Mutating a minibinder against phosphinothricin N-acetyltransferase

A surface that mixes charged, polar and greasy groups poses a chemical problem: a binder must cover the hydrocarbon without stranding polar atoms that give up their water. The site considered here, on phosphinothricin N-acetyltransferase, is such a surface, made of helices, strands, loops and the end of the chain. All structures and all reported effects come from computation rather than measurement.

The target sequence is: MPEFTIRAAAAADVPAVTAIYGHHVLHGTGTFETLAPDEAEMLHRLQEVQSRGLPWLVAVRGQEIIGYAYANWFRAREAFRFTVEDSIYIAPNGLRQGVGGQLLDALIDSCTRSGMRQMLAVIGDSANAGSIGLHRARGFEELGRMSAVGWKFDRWLDVVFMQRALGAGAETSPI

The starting binder, a 63-residue minibinder with three helices, is: MNIYKKYVKRLRKKIEKASPERREILRKRMRRQIKRALDNYEDYFNPDLPKVRERIEFLKSAL

Modelled complex:
């Protein structure tokens, strides 16, 4: 049996979500934000995603949040309304336990049930073999890379784009 | 939620213009998608959010 469970995020989870994201803002390249958001901002982001009908999920071990993930609109243009982008952040003490994969599986399931047809990953940096491998293992294919488009930690960073279909994908009308 | 409202409106218009047999196919499709959406809200969302409750109520009313 897995040591952790996955559930919808609630407002009470925001302090832990904020701490996990802040760690990655300050010490990782998986986000190109450079100033860690406070709890009020993270609550707003969480509520906005869920109010859009998209999932924000947490992985819980005991009573400890060890990772989170959400899907959001790729872009706010009408033609993109069936396409989402995933974001996954794992606490350091949750690494290498399958947490990222389980969160991504749950996002794929929820977004498929909600009628989404494509999921994108926008991965920083090209050295992020963990995130690239995680997505490839879940059926994403690499679309390409943008070289040297981010600046963080006093160096240039790449972006890797990956994509997979959800449900029937492009084979049927989504309406 | 906007996707579901637009989907239901569009499918209802298709139903109005369809033959009797096609109407039943379209109604079954709509109900199946609504049930899938309700299951999604049950499994992956917090019903304490007002917008989530509003969407659940809309989906139930469209069955």
């Amino acid at each position: 049996m897995p040591e952790f469970t996955i559930r919808a995020a609630a407002a009470a989870d925001v302090p832990a979500v904020t701490a996990i994201y802040g760690h990655h803002v300050l010490h990782g390249t998986g986000t190109f934000e450079t100033l860690a958001p406070d709890e009020a901002e993270m609550l707003h982001r969480l509520q906005e995603v869920q109010s859009r009908g998209l999932p924000w999920l947490v992985a819980v071990r005991g009573q400890e949040i060890i990772g989170y993930a959400y899907a959001n609109w790729f872009r706010a243009r009408e033609a993109f309304r069936f396409t989402v982008e995933d974001s996954i952040y794992i606490a350091p003490n949750g690494l290498r336990q399958g947490v990222g994969g389980q969160l991504l599986d749950a996002l794929i399931d929820s977004c498929t049930r909600s009628g989404m047809r494509q999921m994108l990953a926008v991965i920083g940096d090209s050295a992020n073999a963990g995130s690239i491998g995680l997505h490839r293992a879940r059926g994403f294919e690499e679309l390409g890379r943008m070289s040297a488009v981010g600046w963080k930690f006093d160096r240039w960073l790449d972006v890797v784009f990956m994509q997979r279909a959800l449900g029937a994908g492009a084979e049927t009308s989504p309406i | 939620m906007n996707i579901y409202k637009k989907y239901v409106k569009r499918l209802r218009k298709k139903i109005e213009k369809a033959s009797p047999e096609r109407r039943e196919i379209l109604r079954k499709r709509m109900r199946r998608q609504i049930k899938r959406a309700l299951d999604n809200y049950e499994d992956y969302f917090n019903p304490d959010l007002p917008k989530v409750r509003e969407r659940i109520e809309f989906l139930k009313s469209a069955l």

In the starting model, the binder's first helix reaches target E78, S114 and I175, and its second lies along the target helix carrying A106, D109, S110 and R113. The following loop and third helix meet the target between Q50 and P55. Mutations are always in the binder. Each candidate is made from, and compared with, the reference, meaning the best design so far.

Following R55D, the binder is predicted to bind more strongly. In the third helix, binder R55 hydrogen bonds to the backbone of target Q50 and S51 and rests against R52, whereas aspartate only grazes S51. Lost contacts do not explain a gain, but removing a positive charge beside the target's arginine may relieve repulsion. This candidate becomes the reference.

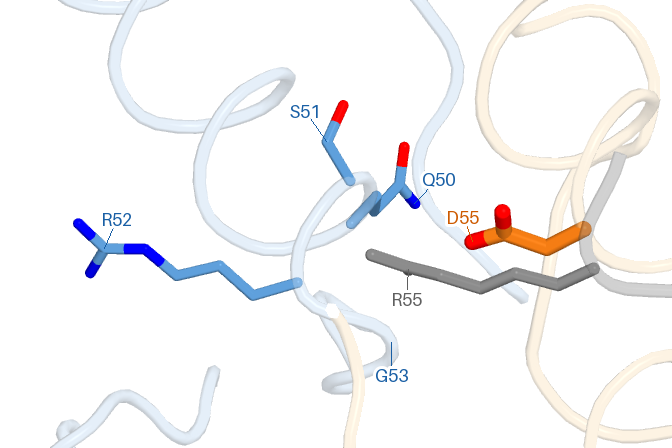
R55D beside target Q50, S51 and R52, with the old side chain gray, the new one orange and target residues blue. In every panel, a dashed line is a polar contact in that particular model; the text follows the consensus of the predictions, so the two can differ.

Next comes Y41Q/F45H, and predicted binding worsens sharply. Binder Y41, in the second helix, only brushes target G53, while F45 in the loop lies on G53, L54 and P55. The candidate cannot be placed reliably on the target. A polar histidine may suit this nonpolar patch poorly, but either mutation could be responsible.

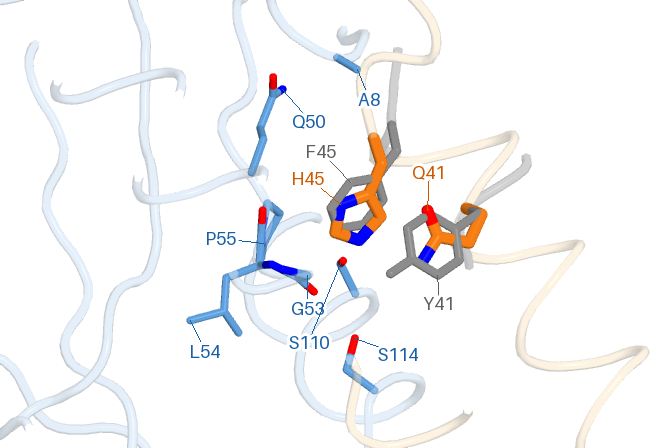
Y41Q/F45H near target G53, L54 and P55.

If F45W is made, binding is probably badly compromised. No dependable model of the complex emerges. Tryptophan is still aromatic and largely hydrophobic, so the likely difficulty is fitting its larger ring system where phenylalanine meets target G53, L54 and P55.

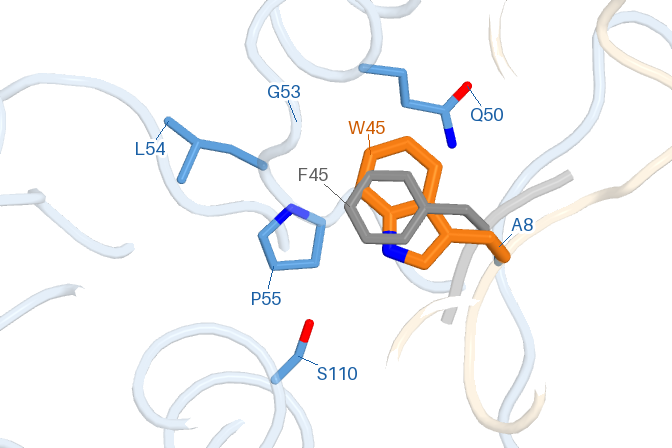
F45W with target G53, L54 and P55.

F45L/L49P likely makes a far poorer binder than the reference. Both positions lie in the loop, where binder L49 leans on target Q47 and Q50, and the candidate's placement is uncertain. Leucine shrinks the side chain at 45, while proline restricts the backbone at 49; this pair alone cannot separate the two effects.

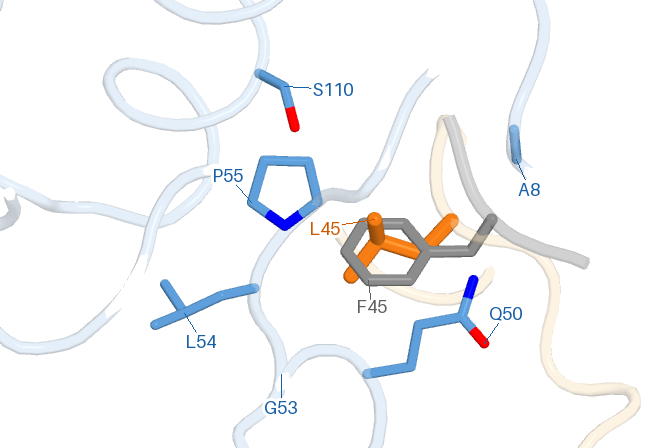
F45L, from the F45L/L49P candidate, near target Q50, G53 and P55.

After F45L alone, the binder likely binds about as before. Leucine keeps target G53 and reaches Q50 in place of L54 and P55. Binder N46 gains a hydrogen bond to the target's A9 backbone, while N40 loses one to the S110 backbone. A smaller hydrophobe is thus tolerated, implicating proline, or the combination, in the previous result. The reference keeps F45.

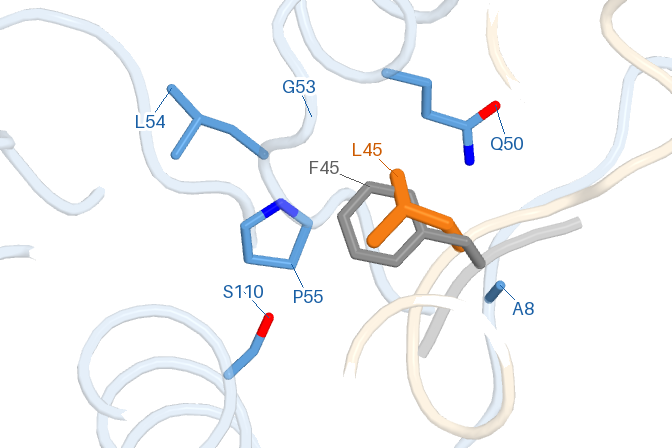
F45L among target Q50, G53, L54 and P55.

Following R32K/N40Q, predicted binding is far weaker. In the second helix, binder R32 has no lasting target contact, but N40 hydrogen bonds to both the side chain and backbone of target S110 and sits against R113. The candidate has no trustworthy bound arrangement. Glutamine's extra methylene may push the amide out of register, although R32K is not tested separately.

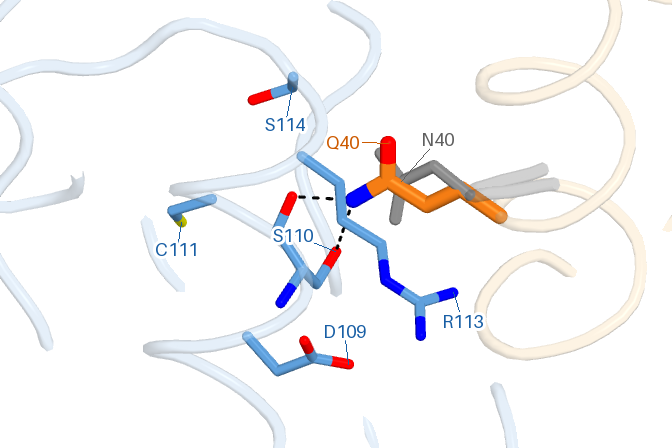
N40Q, from the R32K/N40Q candidate, near target S110 and R113.

With F45M/L49S, binding worsens in the prediction. Methionine touches target Q50 and G53, as leucine does at this position, but serine gives up the contacts of L49 with target Q47 and Q50. Binder N40 again loses its backbone hydrogen bond. Thinner packing across the loop is a plausible cause, with neither mutation isolated.

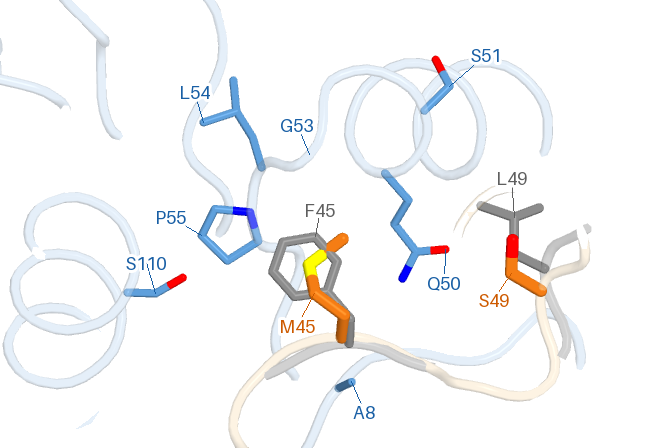
F45M/L49S near target Q50, G53 and P55.

If K6Y/Y7F is made, binding probably improves. In the first helix, binder K6 trades a salt bridge with target E78 for a tyrosine that hydrogen bonds to R81 and lies against R81, F82 and I175. Position 7, previously without a stable contact, now meets target F82, G115 and I175. Binder R29 also gains a hydrogen bond to the I175 backbone, though Y4 loses its bonds to the target backbone. Covering hydrophobic surface may be worth more than an exposed ion pair. Both mutations enter the reference.

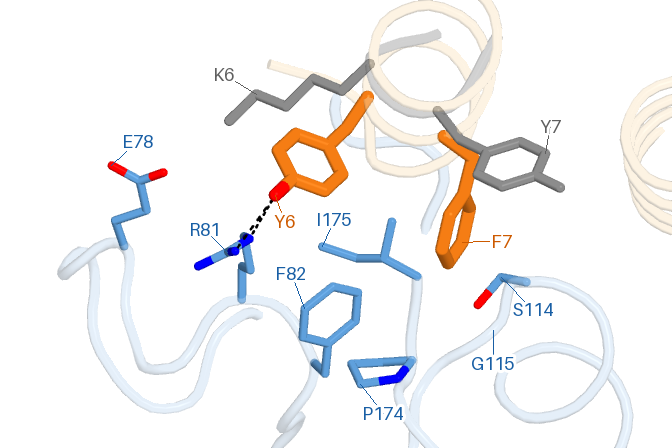
K6Y/Y7F with target E78, R81, F82 and I175.

Y6A/Y41S likely gives a much poorer binder than the reference. Alanine removes the ring lying on target R81, F82 and I175, serine removes the one near G53, and no convincing complex results. Binder Y41 has little direct contact, but it could support the binder's own structure. The pair does not reveal which loss matters.

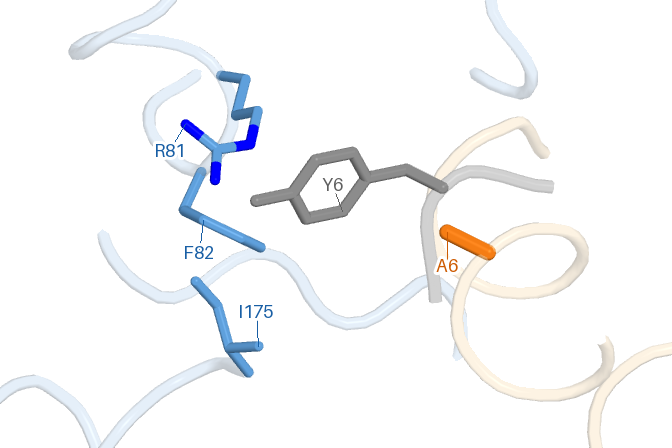
Y6A, from the Y6A/Y41S candidate, beside target R81, F82 and I175.

After Y41R/K51R, the binder likely binds far more loosely. Position 41 still skims target G53, and position 51, in the third helix, still touches S51. Elsewhere, packing against target Q50, R52 and R113 is lost. The mutated residues' own contacts do not explain so large a drop, but this is another setback involving the replacement of binder Y41.

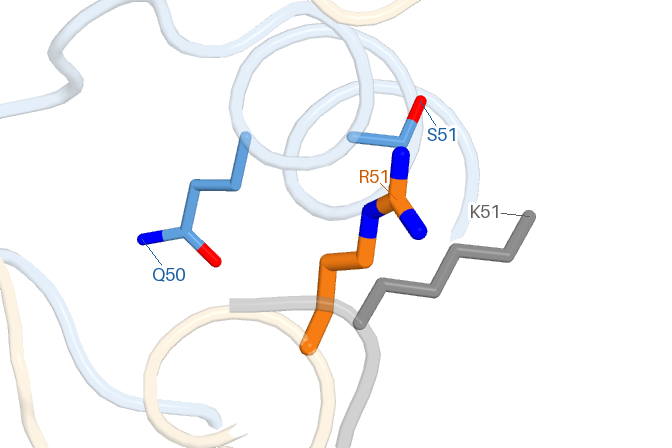
K51R, from the Y41R/K51R candidate, beside target Q50 and S51.

Following N40T, the binder is expected to bind more weakly. Threonine keeps contact with target R113 but loses the hydrogen bonds to S110, and new contacts elsewhere do not compensate. Together with the glutamine candidate, this suggests that the site needs asparagine's particular reach, and that polarity alone is insufficient.

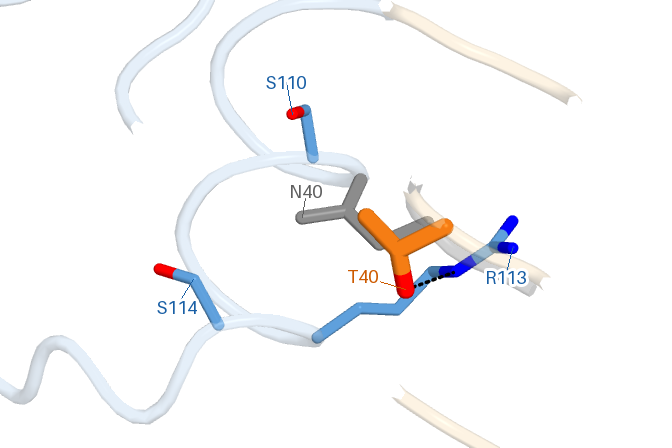
N40T beside target S110 and R113.

The next mutation is Y44K, and predicted binding falls steeply. Binder Y44, in the second helix, nestles against target L57, A106, D109 and S110 and hydrogen bonds to D109. Lysine could in principle pair with that aspartate, yet the model finds no settled placement. A flexible, charged chain probably cannot replace the ring's packing.

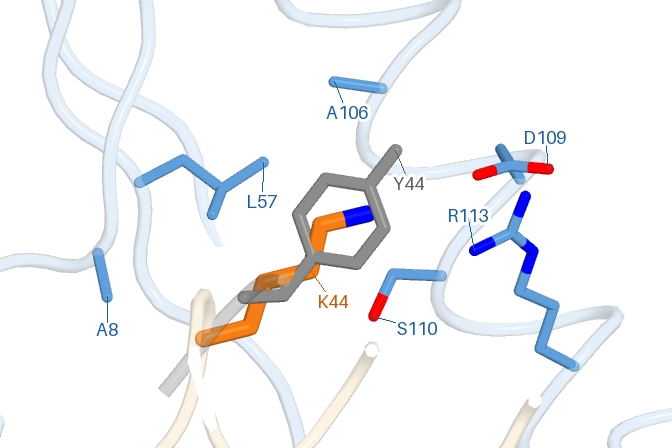
Y44K among target L57, A106, D109 and S110.

If K5E/L49N is made, binding is probably improved. Binder position 5, in the first helix, has no persistent target contact as either residue. In the loop, asparagine turns packing against target Q50 into a hydrogen bond, a natural match between two amides. Binder R10 and L11 also settle onto target I175. The hydrogen bond or the lower positive charge could contribute, and both mutations are carried into the reference.

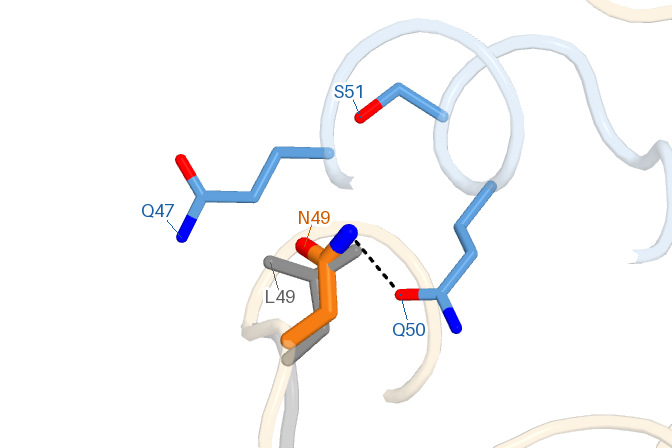
L49N, from the K5E/L49N candidate, near target Q47 and Q50.

Y44R likely yields a far poorer binder than the reference. As with lysine, the complex cannot be modelled reliably. Arginine offers a flat group and hydrogen bond donors for target D109, but its charge presumably sits badly beside L57 and A106, where tyrosine supplies a neutral ring.

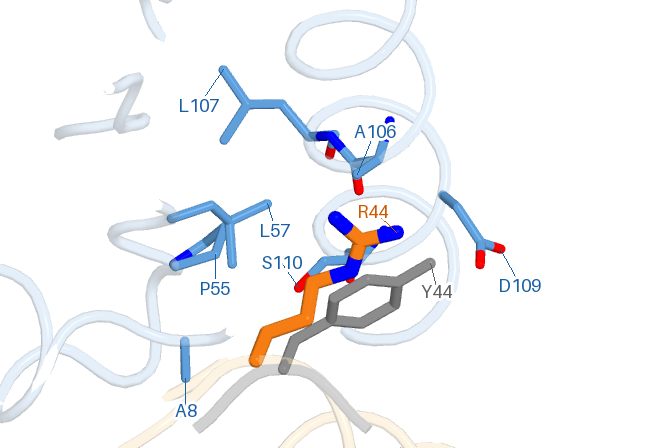
Y44R, laid onto the earlier design's pose, with target L57, A106 and D109.

After Y6A/D43T, the binder likely binds much as before. Alanine gives up target R81, F82 and I175, while threonine in the second helix replaces a salt bridge to R113 with a hydrogen bond. Binder R10 now pairs with target E78 and rests on R81, which may compensate. Y6 is therefore dispensable in this setting, casting further suspicion on Y41S in the earlier pair. The reference is unchanged.

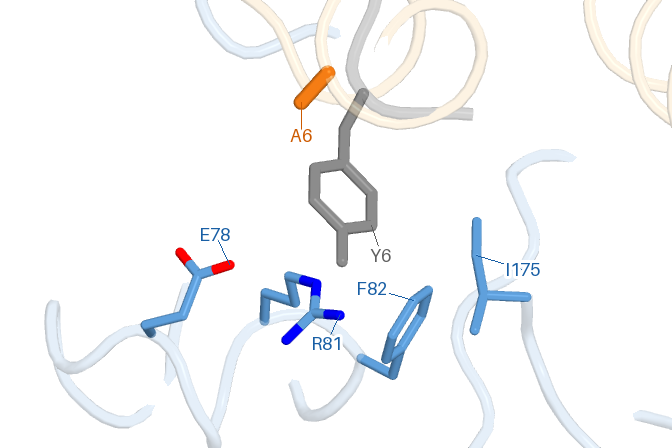
Y6A, from the Y6A/D43T candidate, near target E78, R81, F82 and I175.

Following R10L/L11E, predicted binding is much weaker. Both first-helix residues touch target I175 in the reference, and the candidate's position on the target is unresolved. Glutamate places a charge at a hydrophobic contact and might also disturb the binder's fold, but the loss of arginine could matter too.

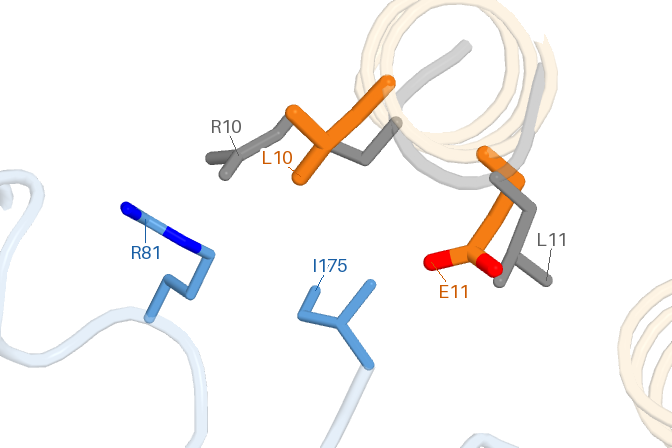
R10L/L11E, laid onto the earlier design's pose, near target R81 and I175.

With F7Y, predicted binding holds about steady. Either ring lies against target I175, so the hydroxyl appears to make little difference here. This reversal hints that Y7F alone may not account for the earlier gain, although the background has changed. The reference keeps F7.

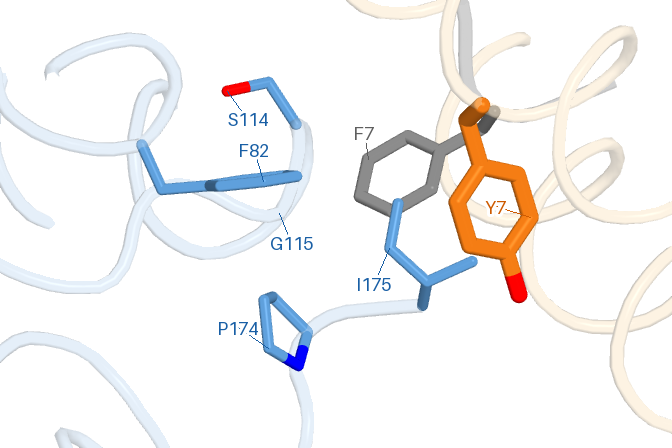
F7Y beside target F82 and I175.

If N40Y is made, binding is probably severely compromised. Tyrosine hydrogen bonds to the backbone of target G53 and touches G53, S110 and S114, but the hydrogen bonds to S110 disappear. Binder Y6 also comes away from target R81 and F82. The bulky ring seems to shift the interface, so its new contacts come at a cost.

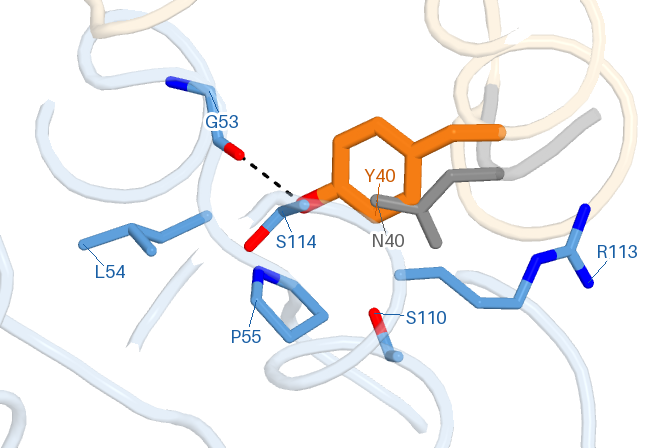
N40Y among target G53, S110 and S114.

K51E likely makes a poorer binder than the reference. Binder K51 rests against target S51, whereas glutamate only brushes Q47 and S51, and binder L11 loses target I175. The shorter chain may pack less well. Evidently, swapping positive charge for negative is no general recipe here.

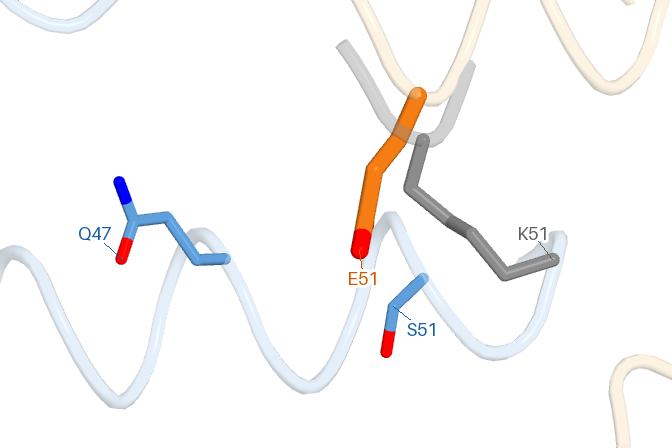
K51E near target Q47 and S51.

The best design overall carries K5E/K6Y/Y7F/L49N/R55D. It has a confidently modelled interface and is predicted to bind far better than the starting binder.

Its sequence is: MNIYEYFVKRLRKKIEKASPERREILRKRMRRQIKRALDNYEDYFNPDNPKVREDIEFLKSAL

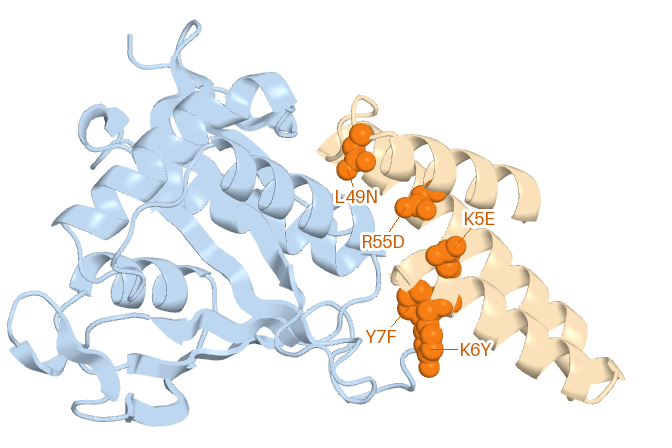
The final complex, with the target pale blue, the binder pale orange and side chains that differ from the start as orange spheres.

The predictions favor an interface anchored by the binder's second helix. Position 40 needs asparagine to hydrogen bond with target S110, and position 44 favors tyrosine, packed against target L57 and A106 and bonded to D109. Binder position 45 suits a medium-sized hydrophobe, phenylalanine or leucine, over target G53. Binder Y41 is best kept, although the evidence comes only from paired mutations.

Around this center, the predictions favor first-helix packing on target F82 and I175, with either phenylalanine or tyrosine at binder position 7, R10 and L11 retained, and a ring at 6 that is compatible but not essential. Near target Q50 to R52, they favor binder N49, K51 and D55, with N49 tested only alongside E5. The changes to avoid in the binder are positive charge at 44, a resized side chain at 40, tryptophan at 45, glutamate at 51 and, less certainly, proline at 49.